# Side chain swaps in a minibinder against an AraC/XylS-type protein

The target is a Bacillales protein containing an AraC/XylS-type helix-turn-helix domain. The site is a patch of helices and connecting loops, faced by helices 2 and 3 of a 76-residue minibinder.

Target sequence: MQREVRPMEEKAWAAIVGCDPTYDGKFFYGVVTTGIFCRPSCKSKTPKKEHVRLFHSADEAVAAGFRPCKRCRPDRQARPEEEWIGEAIRFIDAHYTEPLPLRRLAALLHMSPCHLQRTFKRFAGCTPAEYIRKLRLDAAAKLLRTTNRPISDIAGRVGFASAASFSTVFQKQYGMPPSEYRKRHARLSDHTLPHSTPGG

Starting binder: PTIEELIERLEELKKEADSIPEDDVFERIFKIIEDYGDALTDDQADEIYDKISNIEKPSEQVQAAIELAEEYLEAQ

The predicted pose of the binder on its target:
């Protein structure tokens, strides 16, 4: 009689593996080795299947002796994707000059890398790496226009691991190398900005 | 784990890619990269994630991941 996996149990496991927020509030899962229960979209690492129990409600999980995960707060209503995507964007905006690989972002936001990448791309229209790269290059262009810092210093300051990779990516986005960009913009700046703003 | 082992797993997936649901192929690529991620730098892993996110066809996603991994292997 029980030789087939029920569709609901199969979908539940797939949702846990994929960190799928569309199932948040529809079921919960408990990890027997920790005694913690989570929502399907929980940003923590995926548990082993054999350690997972399913619950229809947070009250059911508590009655079974599980405690709510402090990270995904399954005892609260699931958050809309717009709220946590906004959190991701604000974090990137504040930290883009630091090493920020997808795994670090995912860990800080308590998400799987796959879920973060897929959902960020769907909502923002670009990947997290594309967004970070754009911020770094825009900041670099500003420094090229406003300072005489060495190009290798600018690359490191905005978050590139090497000046060579910076120059390649910069040229791809701006259509010219950083040194050429500086020459053209510094000349335009001298021509178009004949005076400074007086302090008083 | 080694980049050669990573490529082997991706080649195995490529053989199945057209018979697997599109969403499952994308997730399997991520899983393979995570399981063999110590063979890659963070920048290399991110390059693969970025590349495959911009490709629609699953067999092409897997192929692009293989090609990048082969480039990284040659650069060692």
């Amino acid at each position: 009689m029980q030789r087939e996996v029920r569709p609901m149990e199969e979908k539940a496991w797939a949702a846990i593996v994929g960190c799928d927020p569309t199932y948040d509030g529809k079921f919960f899962y408990g990890v027997v080795t920790t005694g913690i229960f989570c929502r399907p979209s929980c940003k923590s690492k995926t548990p082993k299947k054999e350690h997972v129990r399913l619950f229809h409600s947070a009250d059911e999980a508590v009655a079974a002796g599980f405690r709510p995960c402090k990270r995904c707060r399954p005892d609260r209503q699931a958050r809309p994707e717009e709220e946590w995507i906004g959190e991701a964007i604000r974090f990137i905006d504040a930290h883009y000059t630091e090493p920020l690989p997808l795994r670090r972002l995912a860990a800080l936001l308590h998400m799987s890398p796959c879920h973060l990448q897929r959902t960020f791309k769907r909502f923002a229209g670009c990947t997290p790496a594309e967004y970070i790269r754009k911020l770094r290059l825009d900041a670099a262009a500003k420094l090229l226009r406003t300072t005489n810092r060495p190009i290798s210093d600018i690359a490191g300051r905005v978050g590139f691991a090497s000046a060579a990779s910076f120059s390649t990516v910069f040229q791809k986005q701006y259509g010219m190398p950083p040194s050429e960009y500086r020459k053209r913009h510094a000349r335009l700046s001298d021509h178009t900005l004949p005076h400074s703003t007086p302090g008083g | 784990p080694t980049i050669e082992e990573l490529i082997e797993r991706l080649e195995e997936l490529k053989k199945e890619a057209d018979s697997i649901p599109e969403d499952d192929v994308f997730e399997r690529i991520f899983k393979i990269i995570e399981d063999y991620g110590d063979a890659l730098t963070d920048d290399q892993a991110d390059e693969i994630y970025d590349k495959i996110s911009n490709i629609e066809k699953p067999s092409e996603q897997v192929q692009a991941a293989i090609e990048l991994a082969e480039e990284y292997l040659e650069a060692q």

All structures and binding outcomes here are computed predictions, with no laboratory measurement behind them. Residues numbered 100 and above are the target's, and lower numbers are the binder's unless marked otherwise.

At the start, binder helix 2 lays F26, E27 and F30 across target P113, C114, Q117 and R118. Helix 3 runs from D42, beside target P101, to N54, beside target K121 and E130. Each mutant is made from the best design so far and compared with it.

## D46N and N54K

The binder is changed by D46N and N54K, and what follows is weaker predicted binding. Both sit on helix 3, where D46 rests on P101 and hydrogen bonds to the L102 backbone, while N54 hydrogen bonds to K121 and E130. The mutant has no reliable pose. Asparagine may accept the backbone bond less well, or lysine may repel K121, but the two effects can't be separated.

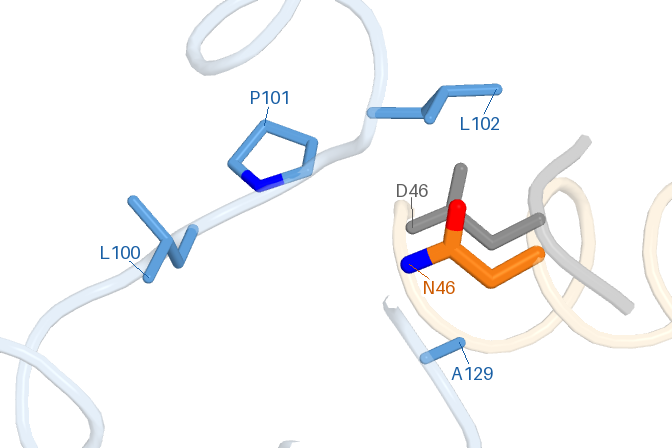
D46N near target L100, P101, L102 and A129, with the old side chain gray, the new one orange and target residues blue. The close-ups each come from a single predicted structure, whose polar contacts are dashed; some don't hold up in repeat predictions, and the text doesn't count them.

## D42E

What happens to predicted binding with D42E is that it drops sharply. D42 lies against P101, and with glutamate there the binder can't be placed confidently. The charge is unchanged, so the extra methylene is the likely problem.

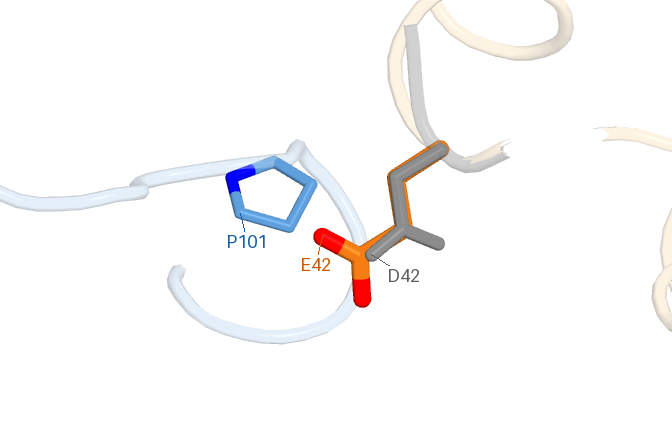
D42E beside target P101, with the mutant laid onto the earlier pose.

## Y49R

As for Y49R, the binder is predicted to end up binding better. Like tyrosine, the arginine on helix 3 lies against L102 and makes a backbone hydrogen bond to Q117. Elsewhere, D46 trades its P101 and L102 contacts for one with A129, and E27 loses its salt bridge to R118. These shifts don't readily explain the gain. Y49R is carried forward.

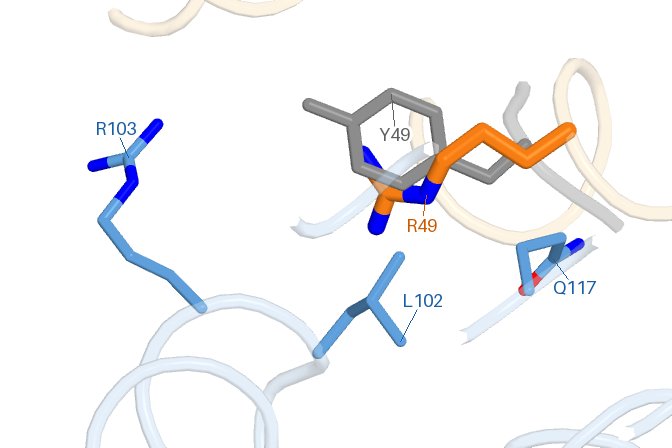
Y49R with target L102, R103 and Q117.

## D50W

Here D50W greatly lowers modelled binding. D50, on helix 3, touches and hydrogen bonds to T127 and forms a salt bridge with R133, though it also sits near the negative E130. The mutant has no dependable pose, plausibly because an indole is too bulky for this polar spot.

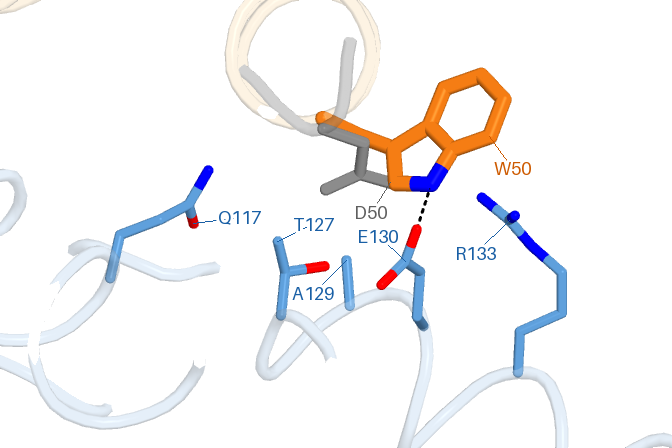
D50W among target Q117, T127, A129, E130 and R133.

## D23L and F26N

Helix 2 is changed by D23L and F26N, and a large loss of predicted binding follows. D23 only grazes R118, and leucine makes no lasting contact. F26 packs against C114 and R118, which asparagine hardly reaches. A new backbone hydrogen bond from S53 to K121 doesn't compensate. Losing the ring looks the likelier cause, though neither swap is tested alone.

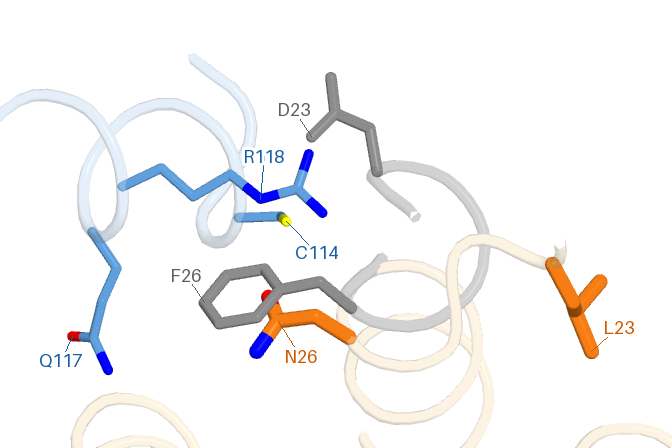
F26N and D23L with target C114, Q117 and R118.

## E27D

With E27D, computed binding goes down. Both acids touch C114 from helix 2, and the shorter aspartate even adds a salt bridge to R118. The contacts don't account for the loss, and they show that an extra ion pair needn't improve a design.

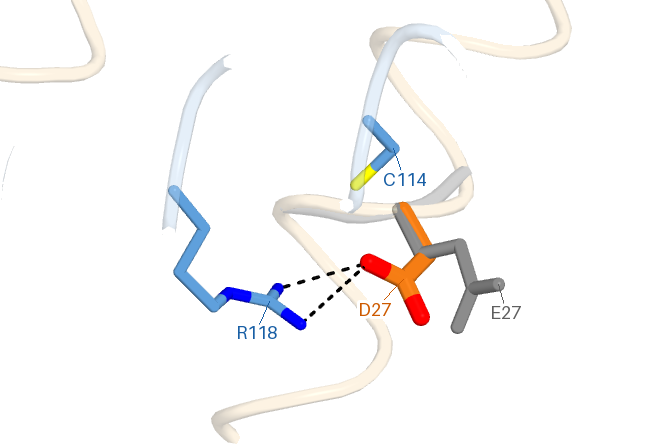
E27D with target C114 and R118, the old binder laid onto the new pose.

## R49M and D50E

As for R49M with D50E, the binder is expected to bind far worse. R49 supplies contacts with L102 and Q117, and D50 with T127 and R133, but the mutant's placement is too uncertain to say what survives. A longer acid might run into E130's like charge, although methionine could also be responsible.

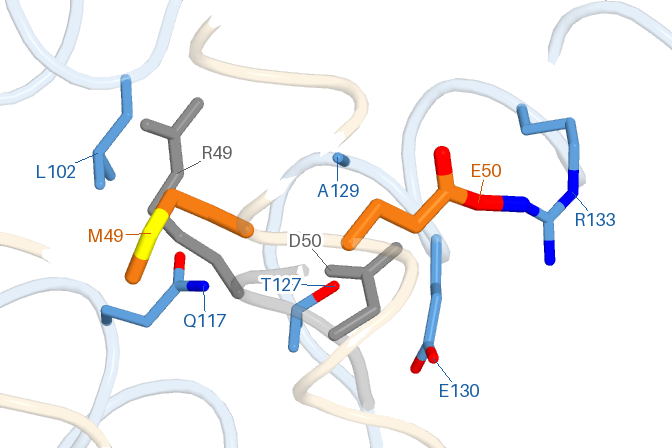
D50E and R49M with target L102, Q117, T127, E130 and R133.

## F26S and E27N

Here F26S and E27N lower predicted binding steeply. N27 keeps the contact with C114, but serine at 26 only brushes C114 and R118. This second pair lacking the phenyl ring strengthens the inference that its packing matters.

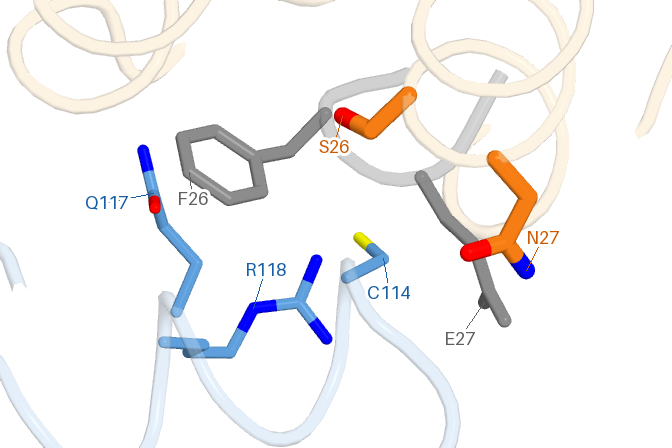
E27N and F26S facing target C114, Q117 and R118.

## D50N and N54W

The binder takes D50N and N54W, and what follows is stronger predicted binding. N50 keeps the T127 hydrogen bond, giving up packing on T127 and the R133 salt bridge but also removing a negative charge near E130. Where N54 only hydrogen bonds to K121, W54 lies against K121 and E130 and hydrogen bonds to E130.

Elsewhere, D42 reaches R103, D46 leaves A129 to touch L102 and bond to its backbone, and R49 loses L102. Less repulsion and a ring covering the carbon stems of two long side chains may both help. Both swaps join Y49R in the best design so far.

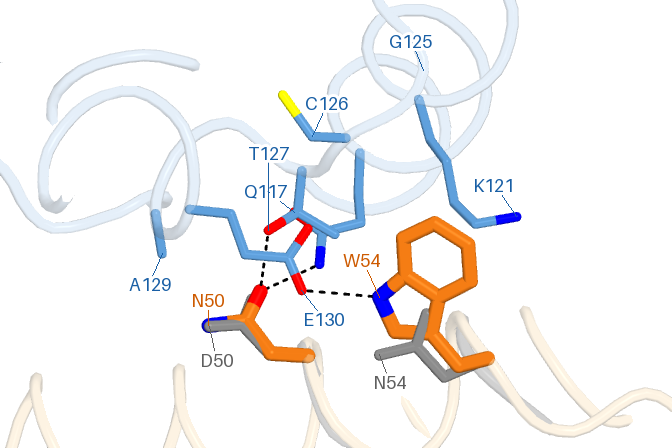
D50N and N54W with target Q117, K121, T127 and E130, the old binder laid onto the new pose.

## R28Y

What happens to modelled binding with R28Y is that it stays about level. Neither side chain holds a steady target contact from this helix 2 position, which probably explains the indifference. The swap isn't kept.

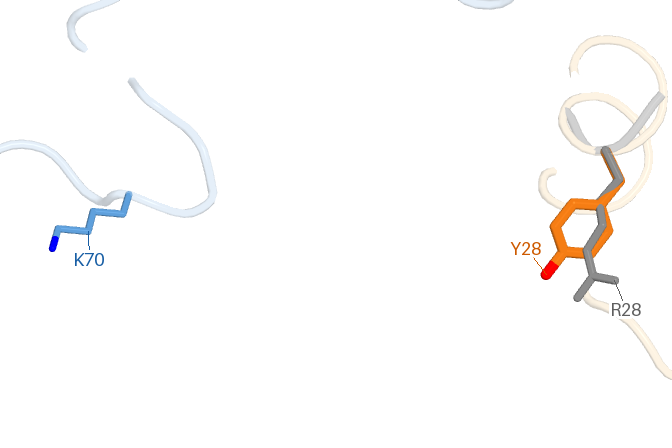
R28Y with the target's K70.

## D23L and F26W

As for D23L with F26W, predicted binding ends up much weaker. Beforehand, D23 skims R118 and F26 sits on C114 and R118. Afterwards, no trustworthy pose emerges. Tryptophan may be too large here, but D23L also appears in an earlier poor mutant and can't be cleared.

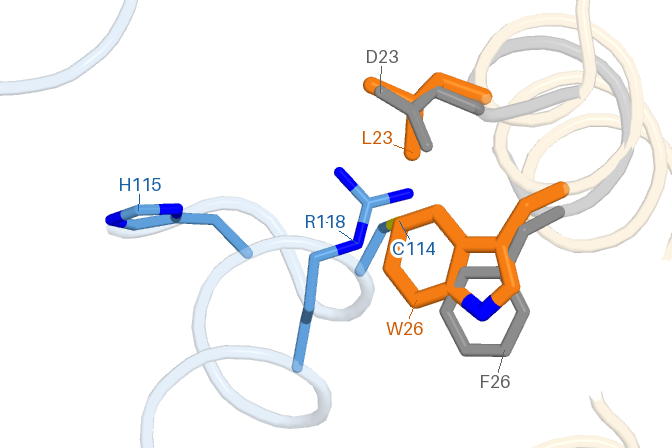
F26W and D23L with target C114, H115 and R118, the mutant laid onto the earlier pose.

## R49H

Here R49H cuts computed binding severely and leaves the pose uncertain. R49's only contact at this stage is its backbone hydrogen bond to Q117, which histidine could in principle also make, so the contacts leave the drop unexplained.

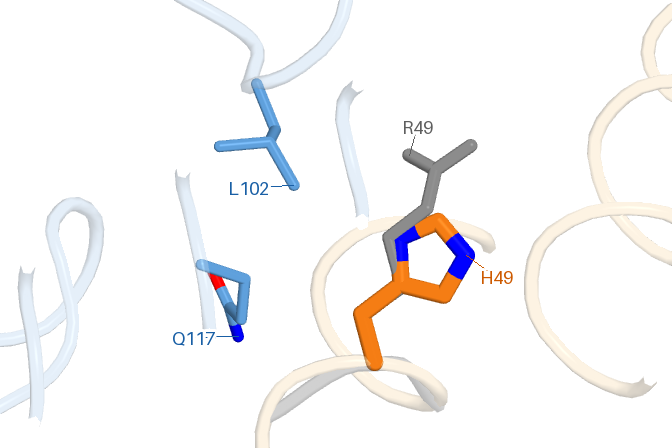
R49H with target L102 and Q117, the mutant laid onto the earlier pose.

## S53Y and W54N

Helix 3 is changed by S53Y and W54N, and predicted binding is badly impaired. S53 hydrogen bonds to Q117 and sits against K121, with a backbone bond to it, while W54 covers K121 and E130. The mutant can't be placed reliably. Earlier designs dock with N54, so crowding by tyrosine at 53 is a reasonable suspect, perhaps compounded by losing the ring at 54.

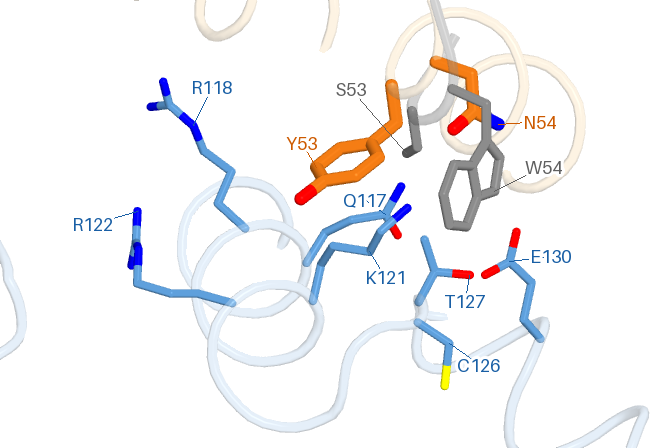
S53Y and W54N with target Q117, R118, K121, R122 and E130.

## R49Y and W54Y

With R49Y and W54Y, predicted binding goes up. Y49, the starting residue, recovers contact with L102 and keeps the backbone bond to Q117. Y54 matches tryptophan's packing on K121 and E130 and its hydrogen bond to E130. E34 now touches P113, while S53 loses its backbone bond to K121.

Both swaps are kept. Since arginine beats tyrosine at 49 in the starting background, either Y54 drives this gain or the preference at 49 depends on its neighbours.

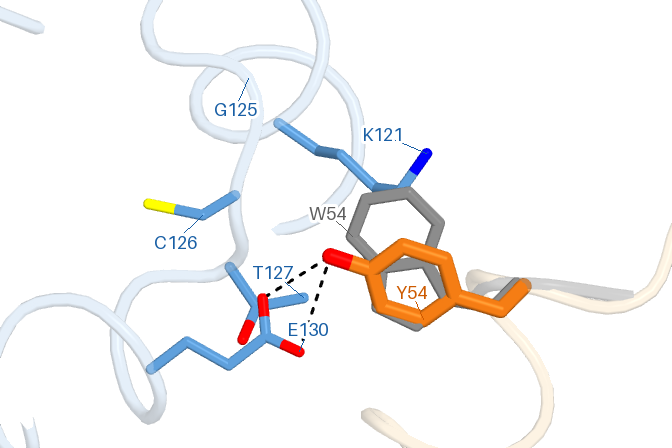
W54Y with target K121, G125, C126, T127 and E130.

## F30R and D46E

As for F30R with D46E, the binder is modelled as binding far worse. F30 spans P113, C114 and Q117 from helix 2, and D46 holds P101 and the L102 backbone. The mutant has no convincing pose. A charge on a largely nonpolar patch could be responsible, as could an acid that overshoots the backbone.

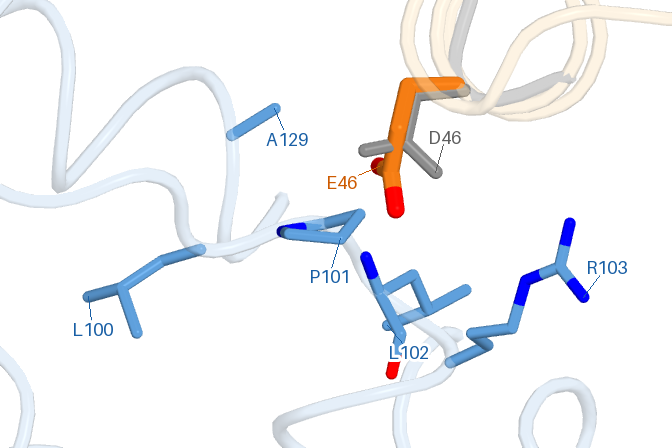
D46E with target L100, P101, L102, R103 and A129, the mutant laid onto the earlier pose.

## Y49N

Here Y49N lowers predicted binding. The backbone bond to Q117 survives, but position 49 loses L102 and E34 loses P113. Asparagine is probably too short and polar to cover the leucine.

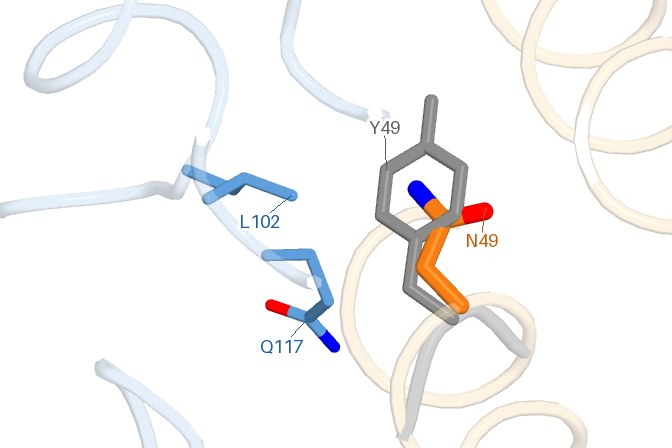
Y49N with target L102 and Q117, the old binder laid onto the new pose.

## D46F and N50L

The binder is changed by D46F and N50L, and a steep fall in expected binding follows. D46 hydrogen bonds to the L102 backbone, and N50 to Q117 and T127. Neither hydrophobic side chain can make those bonds, which may be why no clear pose is found.

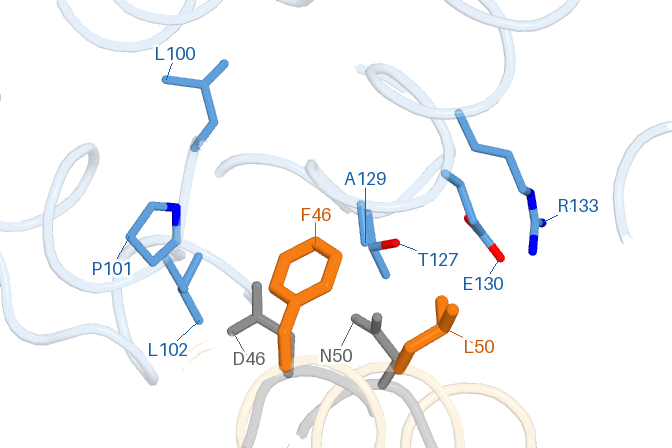
D46F and N50L with target P101, L102, T127, E130 and R133.

## The final design

The best design overall is the R49Y and W54Y mutant. With position 49 back to tyrosine, it differs from the start only by D50N and N54Y, yet it is predicted to bind far better, with a confidently modelled interface.

Final binder: PTIEELIERLEELKKEADSIPEDDVFERIFKIIEDYGDALTDDQADEIYNKISYIEKPSEQVQAAIELAEEYLEAQ

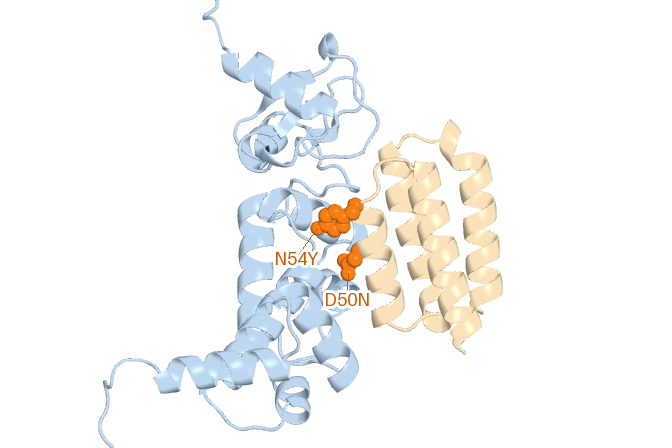
The final complex, target pale blue and binder pale orange, with side chains that differ from the start as orange spheres.

## What this target wants from a binder

On binder helix 2, the predictions favor phenylalanines at 26 and 30 over the target surface around C114, although every swap at those positions comes paired with another. Glutamate does better than aspartate at 27, and position 28 appears to matter little.

On helix 3, they favor short polar side chains: D42 against P101 and paired with R103, D46 at the L102 backbone, N50 bonding to Q117 and T127, and S53 bonding to Q117. Position 49, beside L102, takes tyrosine or arginine depending on background, while histidine and asparagine fare worse. At 54, alongside N50, the favored designs carry an aromatic that can cover K121 and E130 and donate a hydrogen bond.

The predictions argue against lengthening the aspartates, putting bulky or greasy groups at 46, 50 or 53, and replacing either interface phenylalanine. Keeping the charge doesn't make a swap safe, since one methylene added at 42 or removed at 27 is enough to weaken modelled binding.